User: The target is a nitrite reductase from Thermodesulfobacteriota, possibly just one domain: MKITGKTSITVLLPAGRLPLGIMRESHRLAEKYGFGVYLSTAQNLRLINVPESAIEAVRKKLGALGADFKGPGKFPIPRLCVGKPHCNLGVVDTEAVCMRILDRFGDRKKVKGKLKIAVAGCAMCCSAPKITDIGIFATKDGYEVYAGGKGGAFPKIGRRIARKASEEKVHEIIEILFDYHDRKTVKKQRMTKLLMEEDFPFEEV

The starting binder is a nanobody: QVQLVESGGGLVQAGGSLRLSCAASGSLFDAFRLGWYRQAPGKQRELVAAIYATGLLEYADSVKGRFTLSRDNAKNTVYLQMNSLKPEDTAVYYCNVRIAAGYWGQGTQVTVSS

The predicted pose of the binder on its target:
């Protein structure tokens, strides 16, 4: 439920990284306009109860510092664990993996909603890839990919559709899944609803 | 909006060297990734070199040992030192910086003659 005359602004944080300039200015703007700051479960910075009259000013000031904002049709920012080198168990640098995904797919337009990505740097799966629409994690032998997982009240583990995969194979899988989801989706839906379609492009492995 | 301006491109003979510079209008201190991409006519843009906030350095296999990425945060500038240039290095070189959003320069032409 919205408070009348106020709304939320979500600042996207690739890899969950909060740039210090954005952090400082968000604090200053929050004091100036009386809004709250919340660290979202998607690893983004959410500005809560921003007065509608301040929306343009807030977006402009943060945008000048390199902020990017949630909006319709954008490619989803992957949720990550911290990965190598900050995690002793990490097999890969998850920030670099995230950036390579965004390099290839991040400029896609008119992406249909309710499609999420998670990346984990090892089999501990701290970013919950197995319960995410597209879940990816590294092992010493390559990547595993899960499709059609979801969290929420009735969580489901996705279908494992690749193992021992190269990063290039992972990118090919992402492309196929996004193209498939786009063809099968009018406005928005979770990948889990598509797993039982006869033409779903991947079998369990 | 962060603006990036590349310079240092030009015509050079094979075996020569060039140093590309990318000046940013804002602080590079917060950059998640700093790097250079290139695009030859009729080809897709490819990564040349990048440095991540984690300290990870990546170079394309075709440039390893010949190109060196560096940065000067005090000057908000990213550099690409290109040595032992080959005709196949001919391309437009683009600076790329990601803070949260990603930014691209307009490009600088590098032409390596045989």
């Amino acid at each position: 439920m919205k408070i009348t005359g106020k709304t939320s602004i979500t600042v996207l944080l690739p890899a969950g990284r909060l740039p210090l300039g954005i952090m400082r200015e968000s604090h200053r703007l929050a004091e100036k306009y009386g809004f709250g700051v919340y660290l979202s479960t998607a690893q983004n910075l959410r500005l809560i109860n921003v007065p509608e009259s301040a929306i343009e000013a807030v977006r402009k000031k943060l945008g000048a510092l390199g902020a990017d904002f949630k909006g319709p049709g954008k490619f989803p920012i992957p949720r990550l664990c911290v990965g190598k080198p900050h995690c002793n168990l990490g097999v890969v640098d998850t920030e670099a993996v995230c950036m390579r995904i965004l390099d290839r797919f991040g400029d896609r337009k008119k992406v249909k909603g309710k499609l999420k990505i998670a990346v984990a740097g090892c089999a501990m799966c701290c970013s919950a890839p197995k319960i995410t629409d597209i879940g990816i994690f590294a092992t010493k032998d390559g990547y595993e990919v899960y499709a059609g997982g979801k969290g929420g009240a009735f969580p489901k583990i996705g279908r494992r559709i690749a193992r021992k995969a190269s990063e290039e194979k992972v990118h090919e899988i992402i492309e196929i899944l996004f193209d498939y989801h786009d063809r099968k989706t009018v406005k928005k839906q979770r990948m889990t609803k598509l797993l039982m379609e006869e033409d779903f492009p991947f079998e369990e492995v | 909006q962060v603006q990036l301006v590349e310079s240092g491109g030009g015509l050079v003979q094979a075996g020569g060297s060039l140093r590309l510079s990318c000046a940013a209008s804002g602080s590079l201190f917060d950059a998640f990734r700093l790097g250079w991409y290139r695009q030859a006519p009729g080809k897709q843009r490819e990564l040349v070199a990048a440095i991540y906030a984690t300290g990870l350095l990546e170079y394309a296999d075709s440039v390893k040992g010949r190109f060196t990425l560096s940065r000067d945060n005090a000057k908000n500038t990213v550099y690409l030192q290109m040595n032992s240039l080959k005709p196949e290095d001919t391309a437009v070189y683009y600076c790329n910086v990601r803070i949260a959003a990603g930014y691209w320069g307009q490009g600088t032409q590098v032409t390596v003659s045989s």

How does it sit?

Reply: All structures and binding outcomes here are computed, and none is measured in an experiment. Numbering runs sequentially along each chain, without an antibody scheme.

The binder's CDR1 reaches from the target's P14 to G21 stretch across to its M99 and D103. CDR2 lies against the target's P85, D93 and the helix carrying E95 to R100. CDR3 makes backbone hydrogen bonds with the target's G66, and framework Y37 hydrogen-bonds to its D103.

User: The first candidate has F32Q, R33V and R98I. F32 touches the target's P14, A15, R17, E95 and M99. Both arginines touch its M99, and R33 forms a salt bridge with its D103. Is predicted binding tighter or looser?

Reply: Much looser, and the model finds no reliable pose. Losing a broad aromatic contact and a salt bridge together may explain it, though the mutations cannot be judged separately.

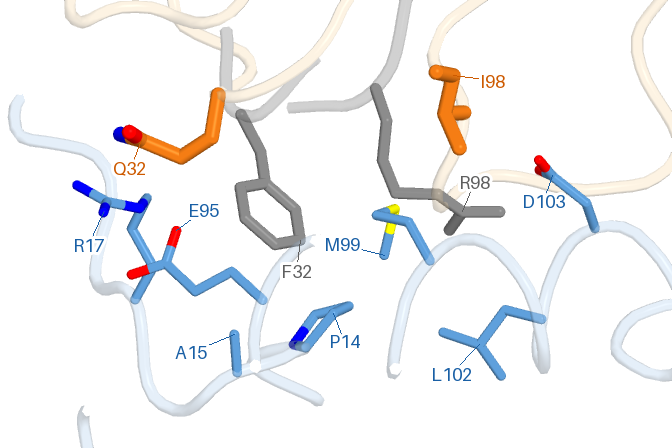
F32Q and R98I, laid onto the earlier pose near target P14, M99 and D103, with old side chains gray, new ones orange and target residues blue. Dashes in these pictures mark polar contacts in a single prediction; the description keeps to bonds found in a majority of the models.

User: Take T54Y, A100H and A101Y. T54 meets the target's P85 and E95 and hydrogen-bonds to its D93. The alanines bond to its G66 backbone and touch A67 and D68 respectively. Is this candidate predicted to bind more tightly than the start?

Reply: No, predicted binding is weaker, with the placement uncertain. Three rings replacing small side chains may crowd the interface.

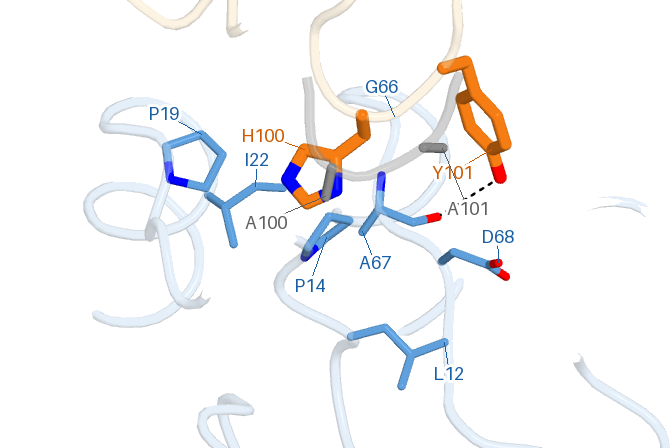
A100H and A101Y near target P14, G66, A67 and D68.

User: L56 rests against the target's D93, and R98 against its M99. If we make L56G and R98Y, do we lose predicted affinity?

Reply: Yes, predicted affinity falls, and no dependable pose emerges. Glycine removes a side chain and tyrosine removes a charge, and either could matter.

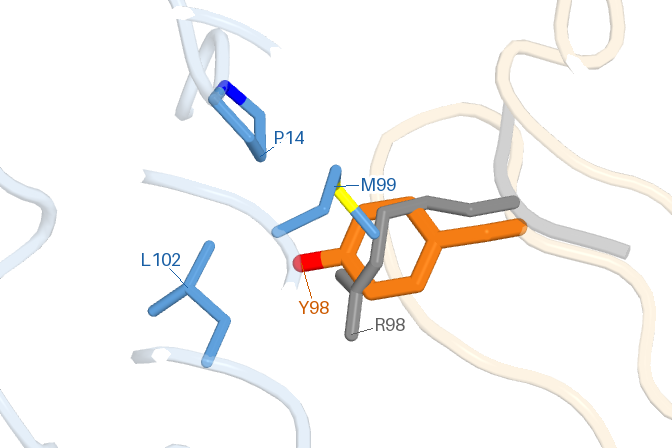
R98Y near target P14, M99 and L102.

User: Y52 contacts the target's A96 and M99, while A100 contacts its A67 and G66 backbone. Is Y52F with A100L a predicted upgrade or downgrade?

Reply: A downgrade in the prediction. F52 keeps both contacts, and L100 keeps alanine's while adding the target's L13, P19 and I22. The contacts do not explain the decline.

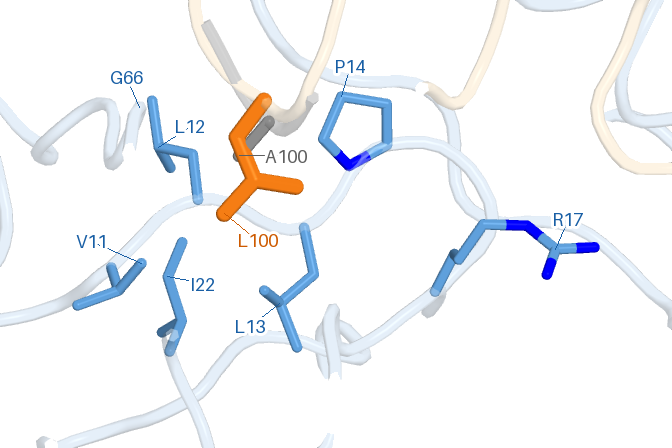
A100L near target L13, P14, I22 and G66.

User: I99 touches the target's P19 and G66, next to A100 and its backbone bond. Do I99L and A100P help or hurt predicted binding?

Reply: Neither; it comes out about level. L99 keeps only the target's G66. P100 touches its P14 but loses the bond to G66, as proline has no backbone NH to donate. That bond appears dispensable in this combination.

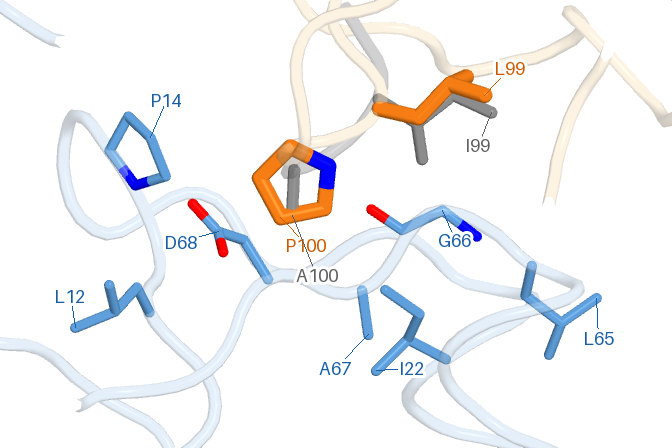
A100P and I99L near target P14, I22, G66 and A67.

User: F29 only grazes the target's L20, and Y52 lies against its A96 and M99. Does modelled binding survive F29D and Y52D intact?

Reply: Yes, about intact in the model. D29 makes no lasting contact, and D52 sits near the like-charged target D93. Elsewhere F32 trades several contacts for the target's P19, and Y37 settles against its D103. The contacts leave this tolerance unexplained. The start remains the best design so far.

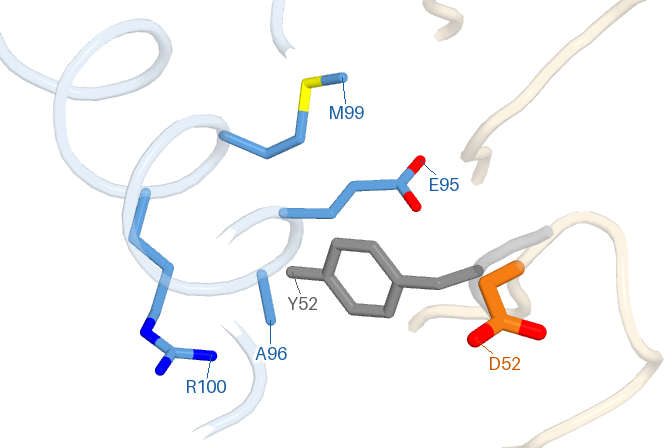
Y52D near target E95, A96, M99 and R100.

User: D30 touches the target's P19 and L20 and hydrogen-bonds to the backbone of L20 and G21. L56 touches its D93. Is predicted binding tighter or looser after D30S and L56N?

Reply: Far looser, with no trustworthy pose. A carboxylate suits exposed backbone NH groups, and the shorter, neutral serine may not replace it. L56N could also contribute.

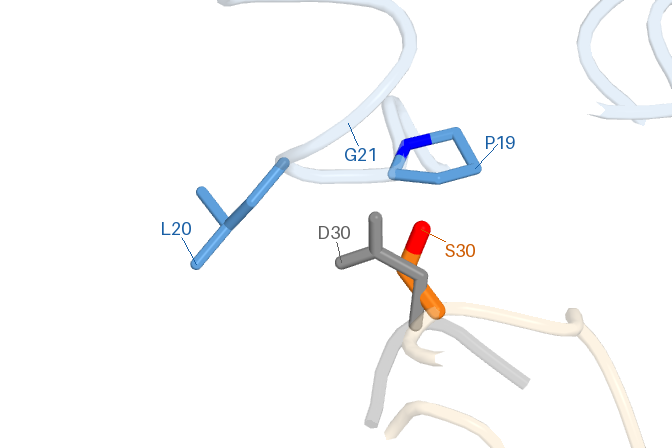
D30S near target P19, L20 and G21.

User: Consider L56Y, E58W and Y103L. The old residues touch the target's D93, form a salt bridge with its R100, and touch its G66, respectively. Does the model have this candidate binding more tightly?

Reply: No, modelled binding is weaker and the pose is unresolved. Tryptophan cannot keep the salt bridge, and two new rings may overfill the CDR2 side.

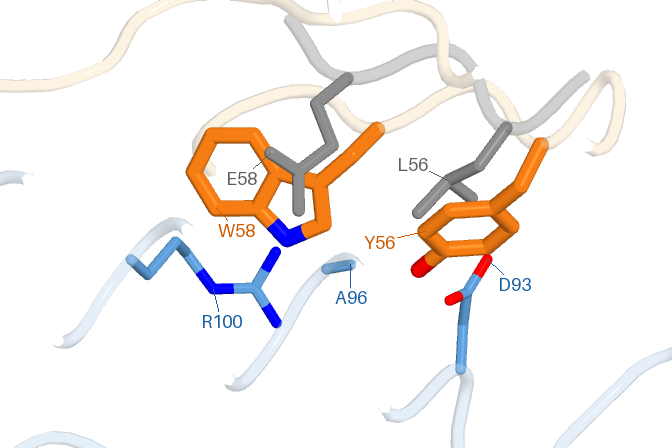
L56Y and E58W near target D93, A96 and R100.

User: F32 spreads over the target's P14, A15, R17, E95 and M99, and A100 meets its G66 and A67. Do F32L and A100L cost predicted affinity?

Reply: No, predicted affinity rises, and this becomes the best design so far. L32 keeps the target's P14, R17 and M99. L100 retains its backbone bond and reaches the target's L13, P14, P19, I22 and A67, a nonpolar patch that suits leucine. Since A100L fared worse alongside Y52F, its partner mutation matters. Perhaps a smaller residue 32 lets both leucines fit around P14.

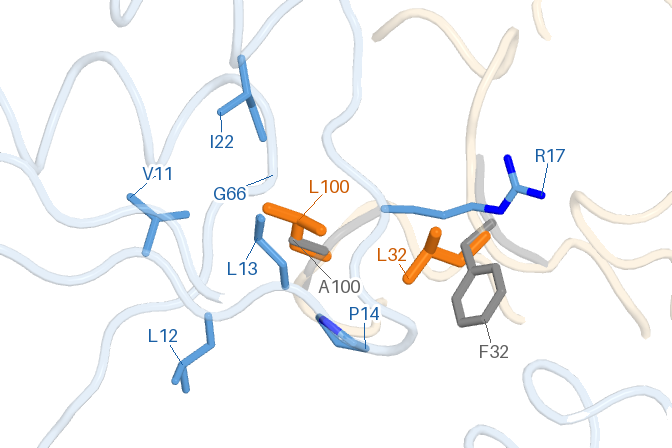
A100L and F32L near target L13, P14, R17 and I22.

User: With both leucines carried forward, try L32I, Y52K and E58D. L32 touches the target's P14, R17 and M99, Y52 touches its A96 and M99, and E58 pairs with its R100. Is that a predicted upgrade or downgrade?

Reply: A large predicted downgrade, without a credible pose. Isoleucine branches closer to the backbone and may fit poorly, while lysine brings positive charge near the target's R100. No single cause is isolated.

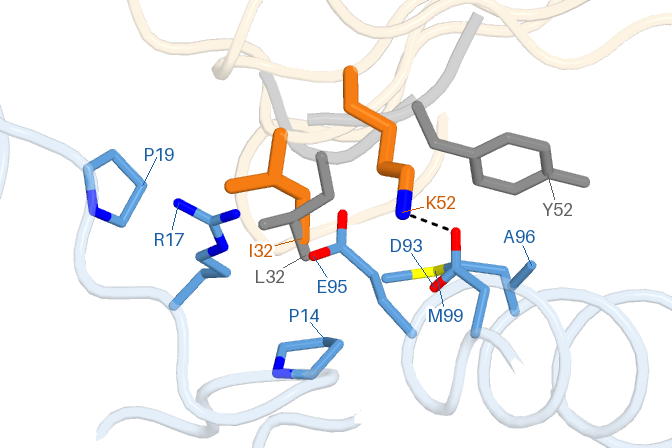
L32I and Y52K near target P14, R17, A96 and M99.

User: Y52 lies against the target's A96 and M99, and L100 fills the nonpolar patch. Do Y52F and L100N help or hurt in the prediction?

Reply: They hurt predicted binding. F52 keeps its contacts, but N100 loses the target's L13 and I22, and the binder's A101 leaves the target's D68. A polar amide probably suits this patch less well, although Y52F has now appeared in two weaker candidates.

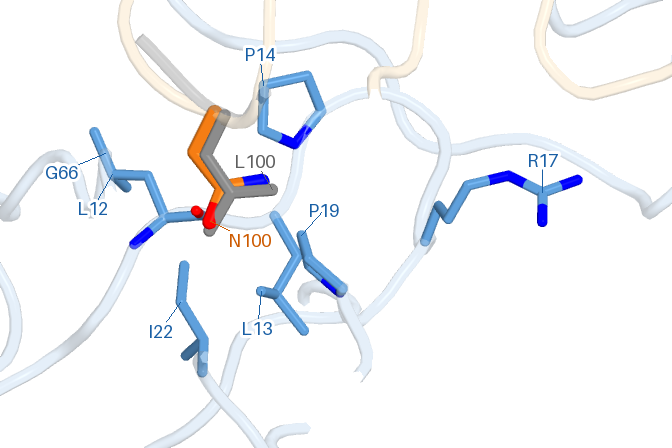
L100N near target L13, P14, P19 and I22.

User: Here D30 touches the target's P19 and bonds to its L20 backbone, and L100 occupies the same patch. Does predicted binding survive D30E and L100H intact?

Reply: No, it weakens sharply, and the model cannot place the binder with confidence. Glutamate may overshoot the backbone site, and histidine is more polar and rigid than leucine.

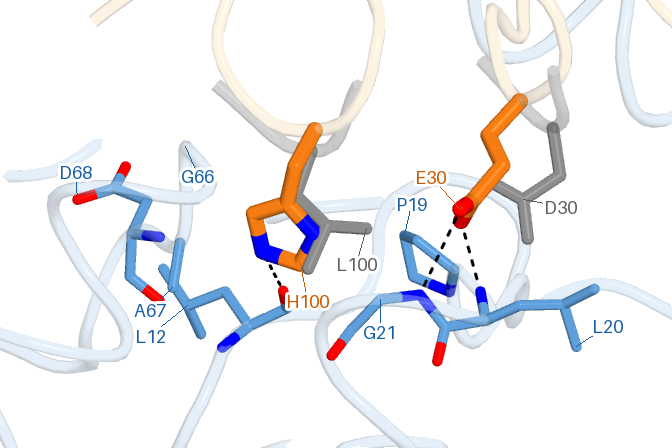
L100H and D30E near target P19, L20, G21 and G66.

User: R33 now has just its salt bridge to the target's D103, and I99 touches the target's P19 and G66. Tighter or looser modelled binding after R33K and I99V?

Reply: Tighter in the model, making this the best design so far. K33 keeps the bridge and lies against the target's M99 and D103, while V99 touches only its G66. The binder's Y37, R98 and Q1 gain contacts with the target's D103, L102 and G63, respectively. The two slimmer side chains may allow closer seating.

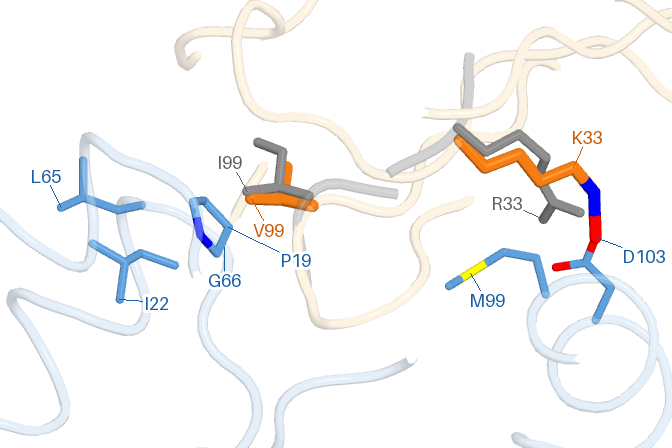
I99V and R33K near target P19, G66, M99 and D103.

User: On that design, make E58D, V99L and A101K. E58 pairs with the target's R100, V99 touches its G66, and A101 bonds to G66 and touches D68. Is tighter binding predicted?

Reply: Yes, predicted binding is tighter, and all three carry forward in the best design so far. Each position keeps its contacts. Y52 gains a hydrogen bond to the target's R100, and R98 gains contact with its P14 and a salt bridge to its D103, while Q1 loses its bond. The shorter acid may reposition the target's R100 for Y52. Lysine near the target's D68 is plausible electrostatically, but shows no salt bridge.

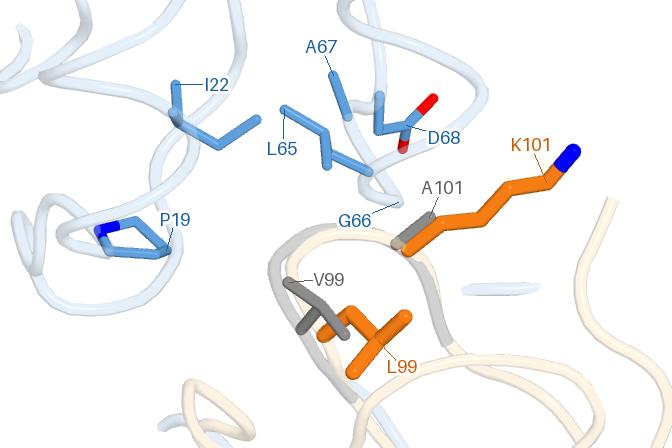
A101K and V99L near target P19, G66, A67 and D68.

User: L99 rests on the target's G66, which the binder's Y103 only brushes. If we make L99F and Y103K, do we lose predicted affinity?

Reply: Yes, predicted affinity drops. Neither new side chain holds a contact, and the binder's L100 and K101 both lose their backbone bonds to the target's G66. The ring may push CDR3 away, though Y103K could share responsibility.

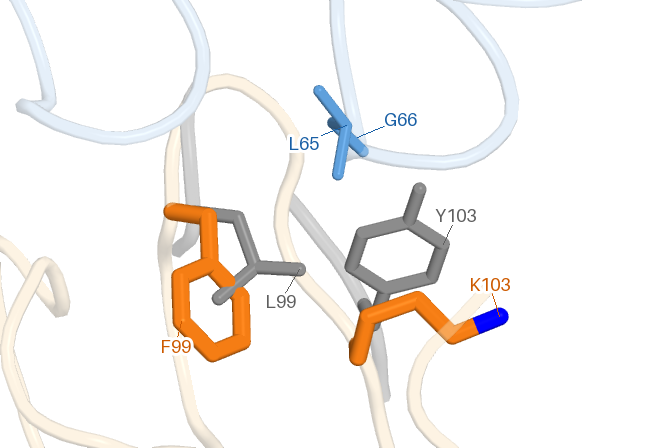
L99F and Y103K near target L65 and G66.

User: N96 lightly touches the target's D103, and L99 lies against its G66. Is N96A with L99Y an upgrade or a downgrade for computed binding?

Reply: A large downgrade in computed binding. A96 makes no stable contact, and Y99 only skims the target's G66. D30 loses its bond to the target's G21, and R98 leaves its P14. Again a ring at binder position 99 seems to fit poorly, but N96A is not tested alone.

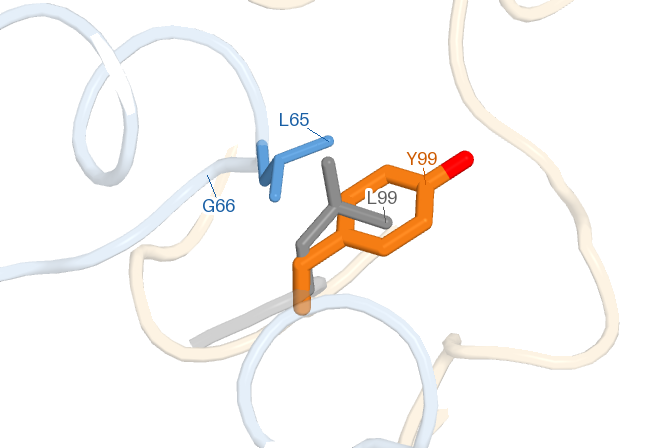
L99Y near target L65 and G66.

User: K33 touches the target's M99 and pairs with its D103, while L100 covers the nonpolar patch and bonds to its G66. Do K33R and L100A help or hurt predicted binding?

Reply: They hurt it badly in the prediction. R33 keeps only the salt bridge, and A100 touches just the target's A67 and D68. Y37 and R98 also lose packing contacts. Vacating the patch probably contributes, although both reversions come together.

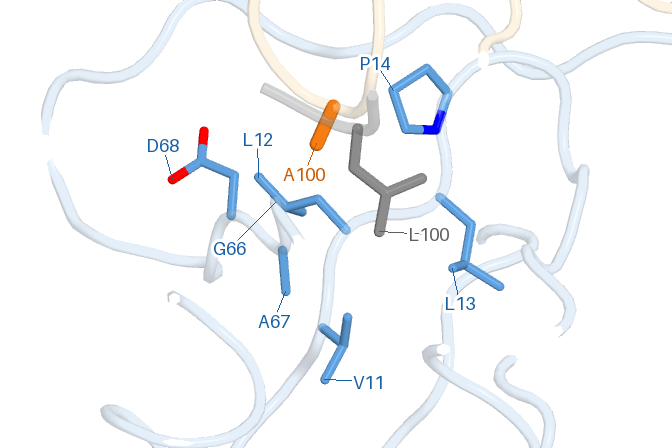
L100A near target L13, P14, G66 and A67.

User: Which design is best overall?

Reply: The candidate combining F32L, R33K, E58D, I99L, A100L and A101K. It is predicted to bind far better than the start, with moderate confidence in its interface: QVQLVESGGGLVQAGGSLRLSCAASGSLFDALKLGWYRQAPGKQRELVAAIYATGLLDYADSVKGRFTLSRDNAKNTVYLQMNSLKPEDTAVYYCNVRLLKGYWGQGTQVTVSS

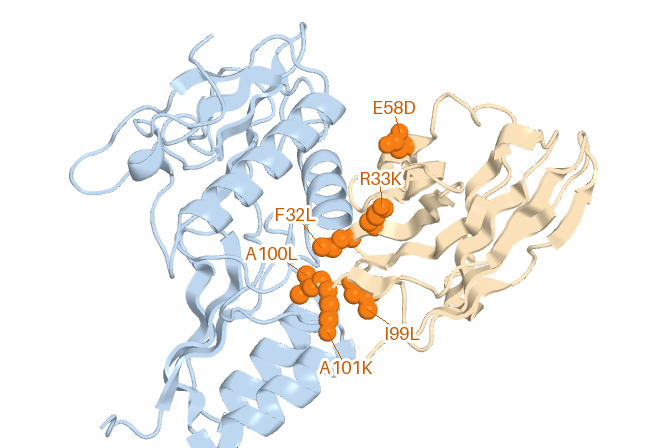
The whole final complex, with the target pale blue, the binder pale orange and side chains that differ from the start as orange spheres.

User: What does this target want from a binder?

Reply: The predictions favor leucines at binder positions 32 and 100, covering the target's P14, M99 and the nonpolar patch around L13, P19 and I22. They favor a modest aliphatic residue at binder position 99, with the CDR3 backbone bonding to the target's G66.

Around that core, the best design places D30 against the target's L20 and G21 backbone, K33, R98 and Y37 around its D103, and D58 and Y52 at its R100. T54 and L56 meet the target's D93, and K101 lies beside its D68.

The predictions disfavor rings at binder position 99, histidine or asparagine at 100, replacing D30 or L56, and removing the charges at 33, 58 or 98. Every candidate changes several residues, so these preferences are inferences from combinations.